Interviewer: The target is an MmcQ/YjbR family DNA-binding protein from Alloprevotella: MDIEEFRDYCLSLPGTTEKMPFTEVHRAEVRGILVFCVADRWYCLVDVDEFNHFTIKYPPEEALQLRKTYEEVRPGWHMNKRHWITVSLEGTLDDDFIRQLLRRAHATLVATLPKRERVKYEQSAE

The starting binder is a nanobody, numbered sequentially along its chain: QWQLVESGGGLVQAGGSLRLSCTASGFTGNIAFAGWYRQTAGNEREWVAFIFGGGRTYYADSVKGRFTISRDNAKNTVYLQMNSLKPEDTAVYYCATFNDDEDSRESWGQGTPVTVSS

Computed backbone of the complex, before any changes:
Amino acid sequence: MDIEEFRDYCLSLPGTTEKMPFTEVHRAEVRGILVFCVADRWYCLVDVDEFNHFTIKYPPEEALQLRKTYEEVRPGWHMNKRHWITVSLEGTLDDDFIRQLLRRAHATLVATLPKRERVKYEQSAE
Amino acid sequence: QWQLVESGGGLVQAGGSLRLSCTASGFTGNIAFAGWYRQTAGNEREWVAFIFGGGRTYYADSVKGRFTISRDNAKNTVYLQMNSLKPEDTAVYYCATFNDDEDSRESWGQGTPVTVSS
């Protein structure tokens, strides 16, 4: 999966927007970090200049289990290690598994929204 | 509810120095990302500096070599050391942080004014 496929998949998830940290999407003052959000809340970060890993918000118990099971999954780089994981794209994880992780990260973030807002952003079950 | 409070602004002569502070109170997460921005009347907010959770820093070209962003995690505080100040650095300075706990939102301080006289 290349950066454009990754980006397109995130943007296909309900309510996902992209931006640079602390700036409008159209400004390039800080380059290299792209963030995917729902309702202005971050759930995924990537380095577009070195696209070899990504960092996602994840349920703490599932994050711990993934880190025990997969070498490619490590505690969140520069993030709260209980709620974030960093996933290597240079290992053996296939694209369908990466898409599953991204769907779960999106769902995890949506669950933090007020109940009446969640319906706008809920995914179809897969 | 948590808050960002900036301090350390004021009046200083050109060539002088100021140290701005931004303290996050009332939250339970870490400061994962933080930045400083500045704004003059009638203009859009201009990016000044970033610091990531691991300590990697970035600067706008206009301040590179003169300003240093840093963080003290024990105090939940982000700093901007401003040296060799110029009149064009006059602005209201704002801090921004990202709380990587449950809220996952960007937050902004109220701003601290800095005036650099010639």

Where does it sit?

Designer: On target strands carrying R41, W42, K57 and W84, and loops around F22 and M79. Every structure and outcome here is computed rather than measured.

Interviewer: The start is our reference. Do G to K at position 53, G to Q at 54 and S to G at 104 improve complementarity?

Designer: No, predicted binding worsens. Binder S104, in CDR3, pairs backbones with target W42 and hydrogen-bonds to K57, while both CDR2 glycines graze target H78. The variant has no reliable pose to explain the loss.

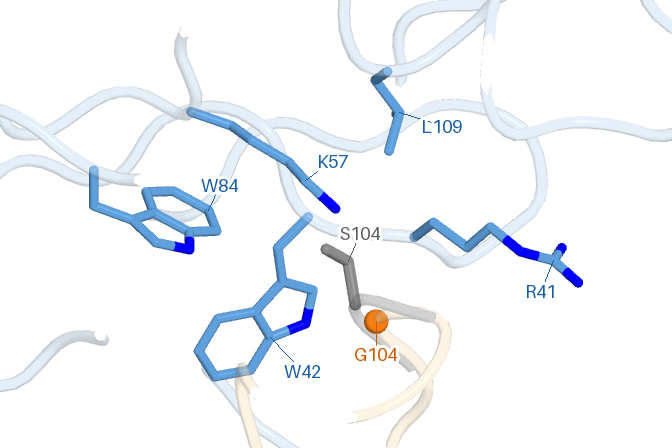
S to G at position 104, old side chain gray and new orange, with target W42 and K57 in blue. In every panel, a dashed line is a polar contact in that particular model; the description keeps to bonds found in a majority of the models.

Interviewer: How do R to I at position 56, D to T at 101 and E to M at 106 change affinity?

Designer: They probably raise it greatly, giving a new reference. Binder T101 keeps its backbone bond to target K57 and adds packing against N80 and H83. Position 106 gives up bonds to target K19, F22 and W42, and I56 has no steady partner. The pose shifts, bringing binder W47 and F50 against target V25. Better packing may outweigh the lost bonds, but no mutation earns credit alone.

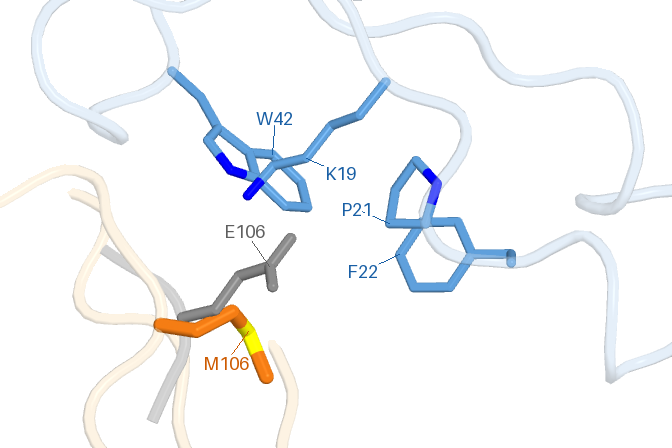
E to M at position 106, with target K19, F22 and W42.

Interviewer: With T to I at position 57, Y to P at 58 and R to K at 105, should we expect improvement?

Designer: Yes, improvement is expected, and this becomes the reference. Binder P58 keeps target V25 and R27 but releases V30, I57 brushes R27, and I56 now reaches target E29. Proline may stiffen this end of CDR2. Binder K105 still lies against target R41, without arginine's close approach of like charges.

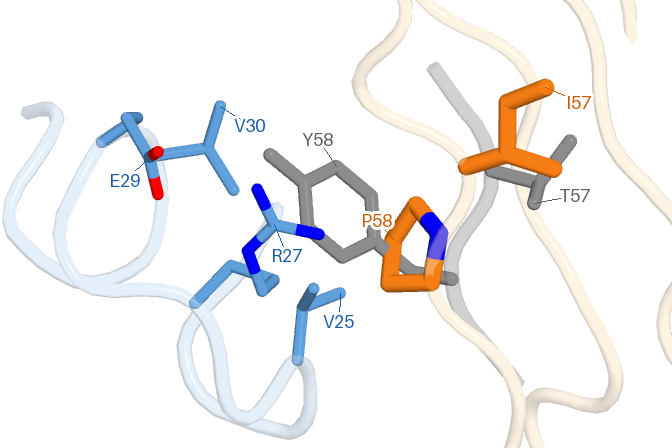
Y to P at position 58 and T to I at 57, with target V25 and R27.

Interviewer: Say we engineer G to D at position 55, P to Y at 58 and T to D at 101. Gain, loss or no real change?

Designer: A large predicted loss. Binder D101 hydrogen-bonds to target N80 and H83 but loses the K57 backbone bond. Binder Y58 regains target V30, I56 leaves E29, and position 55 still has no partner.

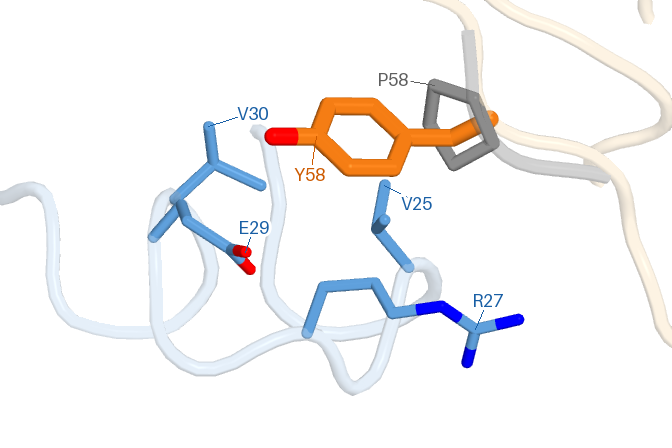
P to Y at position 58, with target V25, R27 and V30.

Interviewer: Do G to K at position 54, P to Y at 58 and F to L at 98 improve the fit?

Designer: No, modelled binding worsens greatly. Binder F98 spans target W42 and M79, whereas the smaller leucine reaches only W42. Binder Y58 gains a hydrogen bond to target E29 and K54 grazes H78, apparently without compensating.

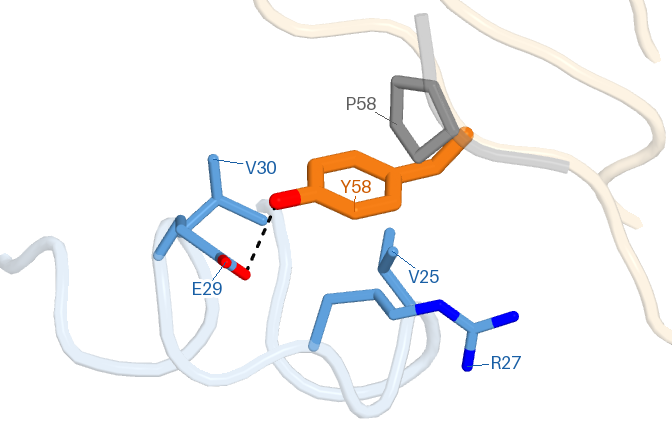
P to Y at position 58, with target R27, E29 and V30.

Interviewer: How do G to R at position 53, D to L at 100 and T to I at 101 affect affinity?

Designer: They probably lower it sharply. No dependable pose emerges. Binder D100 and T101 both meet target N80 in the reference, so purely hydrophobic replacements may suit that polar neighborhood poorly.

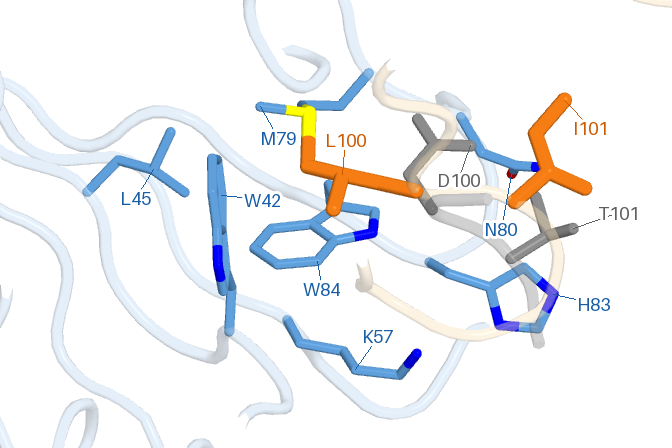
D to L at position 100 and T to I at 101, with target K57, N80 and W84.

Interviewer: Should F to V at position 52, G to R at 53 and D to Y at 100 help?

Designer: No, expect a steep decline. The variant's placement is uncertain, but valine may underfill binder F52's place against target F22 and V30, and tyrosine may crowd the space by N80.

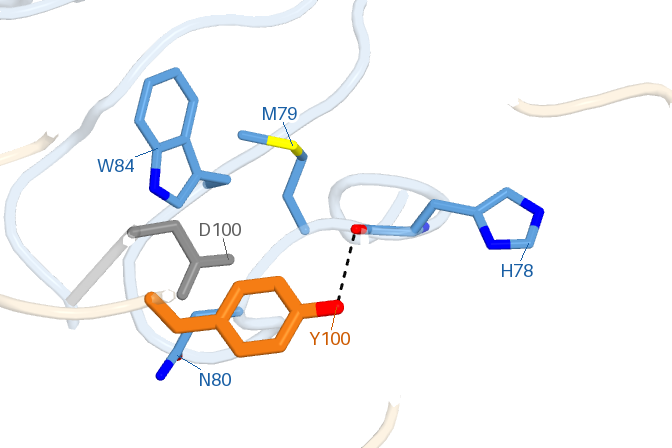
D to Y at position 100, with target M79, N80 and W84.

Interviewer: Take I to R at position 56, T to D at 101 and K to R at 105. Gain, loss or neither?

Designer: A large computed loss. These reversions detach binder positions 56 and 58 from the target loop around R27, remove 101's bond to target K57, and put like charge near R41 again. A restored salt bridge from binder D103 to R41 seems insufficient.

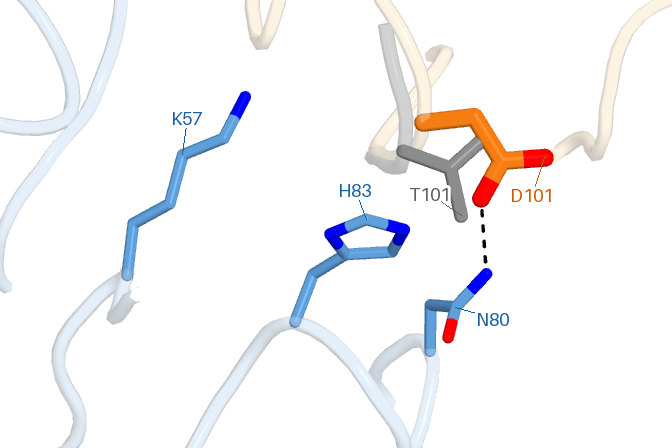
T to D at position 101, with target K57, N80 and H83.

Interviewer: Do A to D at position 32, G to E at 53 and D to E at 103 improve complementarity?

Designer: No, predicted binding worsens. Once marginal, binder positions 32 and 53 now bond to the target backbone at N80 and H78, and E53 forms a salt bridge with target K81. Position 103 still skims target R41. However, binder D100 loses its bonds to N80 and W84, so the new contacts may displace better ones.

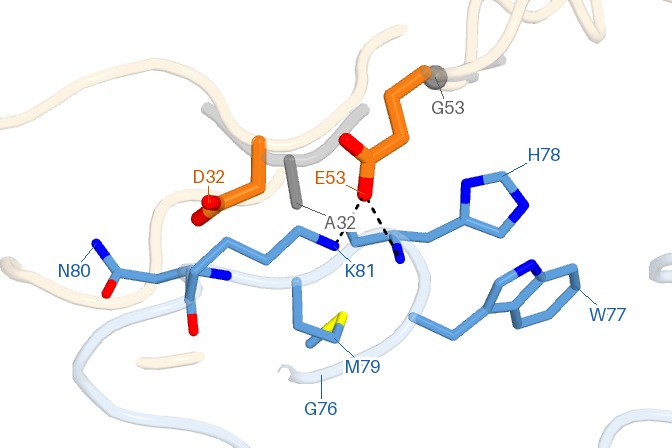
G to E at position 53 and A to D at 32, with target H78, N80 and K81.

Interviewer: What do F to W at position 98, D to Q at 103 and M to W at 106 do to affinity?

Designer: Probably lower it greatly. Binder F98 and M106 both lie by target W42, where two tryptophans might not fit, though no trustworthy pose confirms that.

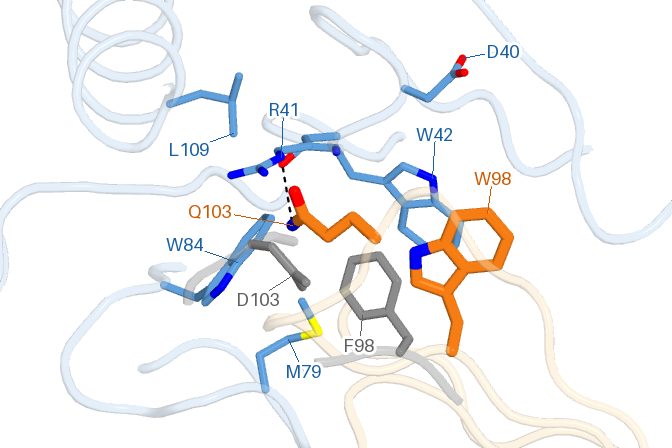
F to W at position 98 and D to Q at 103, with target R41, W42 and M79.

Interviewer: Would I to R at position 56, F to M at 98 and M to V at 106 improve the binder?

Designer: No, expect a large decline. The mutations remove the isoleucine against target R27 and E29 and the aromatic ring against W42 and M79. The new contacts cannot be assigned reliably.

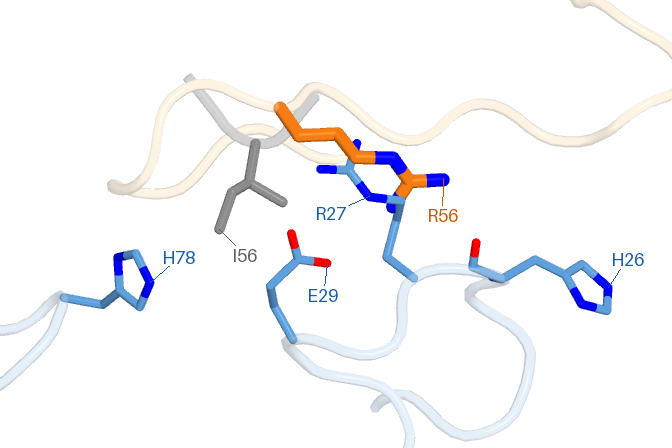
I to R at position 56, overlaid on the reference pose, with target R27 and E29.

Interviewer: Say we introduce F to S at position 33, F to Y at 50 and S to R at 104. Which way does binding go?

Designer: Toward a heavy predicted loss. Both phenylalanines contact target F22, which little serine would struggle to cover, and arginine could repel target K57. Without a settled pose, these remain inferences.

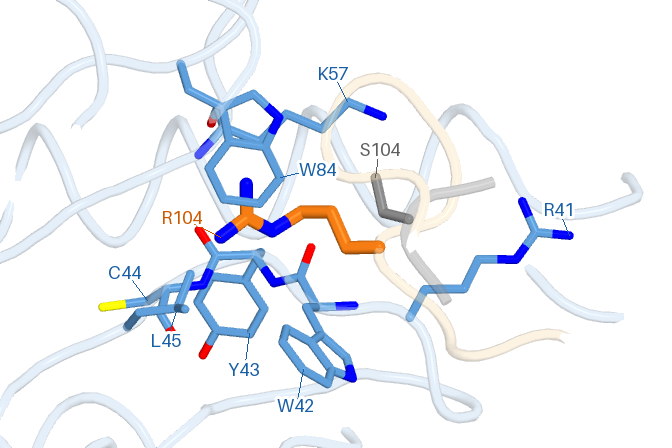
S to R at position 104, overlaid on the reference pose, with target W42 and K57.

Interviewer: Do G to D at position 55, T to D at 101 and K to T at 105 make a better interface?

Designer: No, modelled binding worsens. Binder D55 gains target H78, and T105 keeps R41. Binder D101 retains the K57 bond this time, so losing that bond cannot explain every decline with aspartate. It does lose threonine's packing against target N80 and H83.

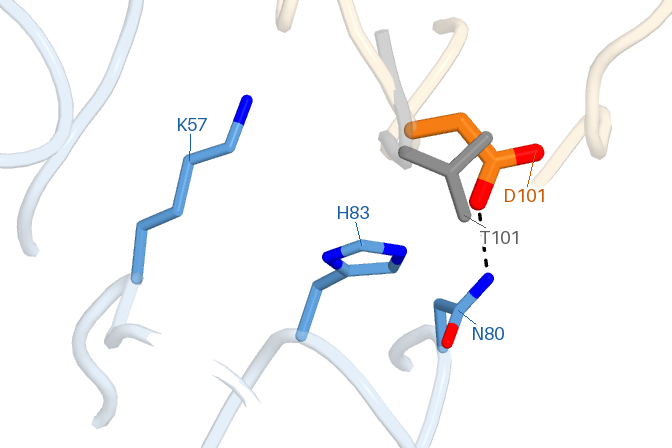
T to D at position 101, with target K57, N80 and H83.

Interviewer: How do N to L at position 30, G to K at 53 and I to V at 56 change affinity?

Designer: They probably lower it substantially. Binder K53 settles against target H78, but L30 loses a faint contact with N80 and the shorter V56 lets go of R27 and E29. Binder T101 also loses its bond to target K57.

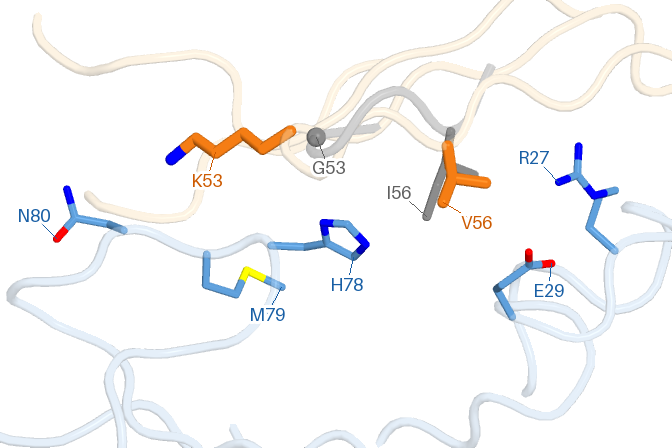
G to K at position 53 and I to V at 56, with target R27, E29 and H78.

Interviewer: Should we expect improvement from F to V at position 50, F to M at 52 and S to Y at 104?

Designer: No, expect a sharp decline. Binder Y104 keeps serine's bonds and adds packing that reaches target L109, and M52 keeps phenylalanine's partners. But binder V50 loses target V25, I56 loses E29 and P58 loses R27, suggesting that this loop matters more.

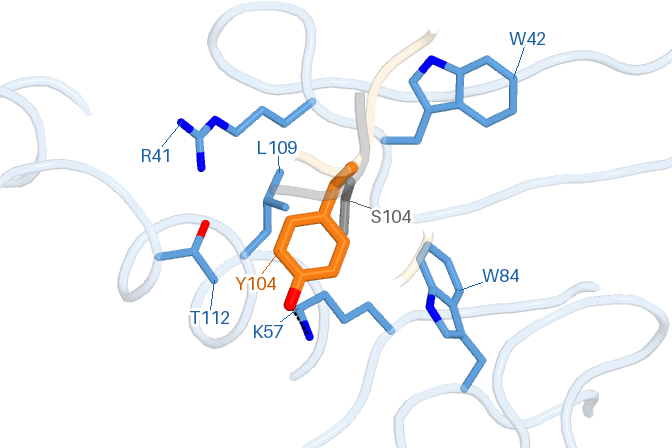
S to Y at position 104, with target R41, K57 and L109.

Interviewer: Suppose we make F to Y at position 33, I to Y at 56 and D to I at 100. Gain, loss or no change?

Designer: A large predicted loss. The tyrosines add bulk where the reference meets target F22, W42 and R27, while isoleucine removes a polar side chain beside N80. No convincing pose separates their effects.

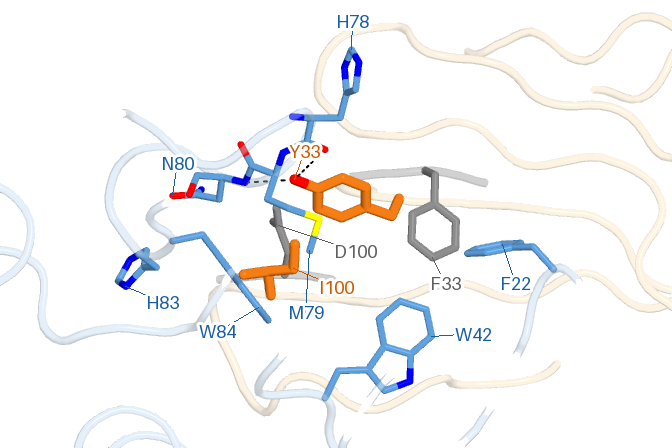
D to I at position 100 and F to Y at 33, with target F22, W42 and N80.

Interviewer: Which design comes out best?

Designer: The reference carrying the mutations of the second and third trials, predicted to bind far better than the start: QWQLVESGGGLVQAGGSLRLSCTASGFTGNIAFAGWYRQTAGNEREWVAFIFGGGIIPYADSVKGRFTISRDNAKNTVYLQMNSLKPEDTAVYYCATFNDTEDSKMSWGQGTPVTVSS

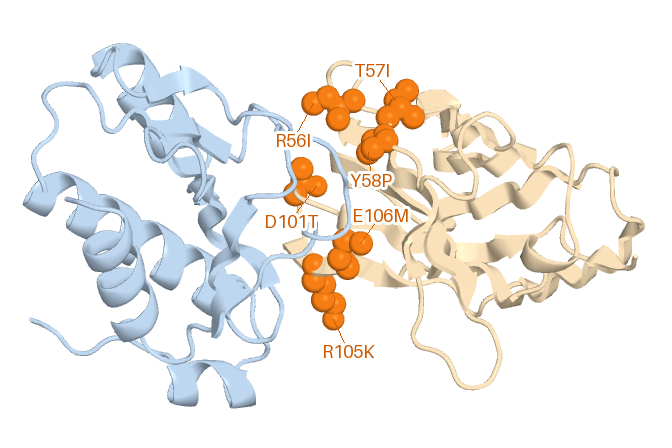
The final complex, target pale blue and binder pale orange, with mutated side chains as orange spheres.

Interviewer: What does this target want from a binder?

Designer: The predictions favor aromatic binder residues F33, W47, F50, F52 and F98 over target F22, V25, V30, W42 and M79, with binder I56 and P58 against the loop around target R27. In CDR3 they favor compact polar residues: D100 and T101 beside target N80, and S104 bonded to W42 and K57. Binder K105 rests against target R41.

They disfavor combinations that resize those aromatics, put charge at binder position 53, make 100 hydrophobic or return 101 to aspartate. Because mutations come in groups, each preference is an inference, but added contacts repeatedly fail to pay when the hold on the target's V25 to E29 loop loosens.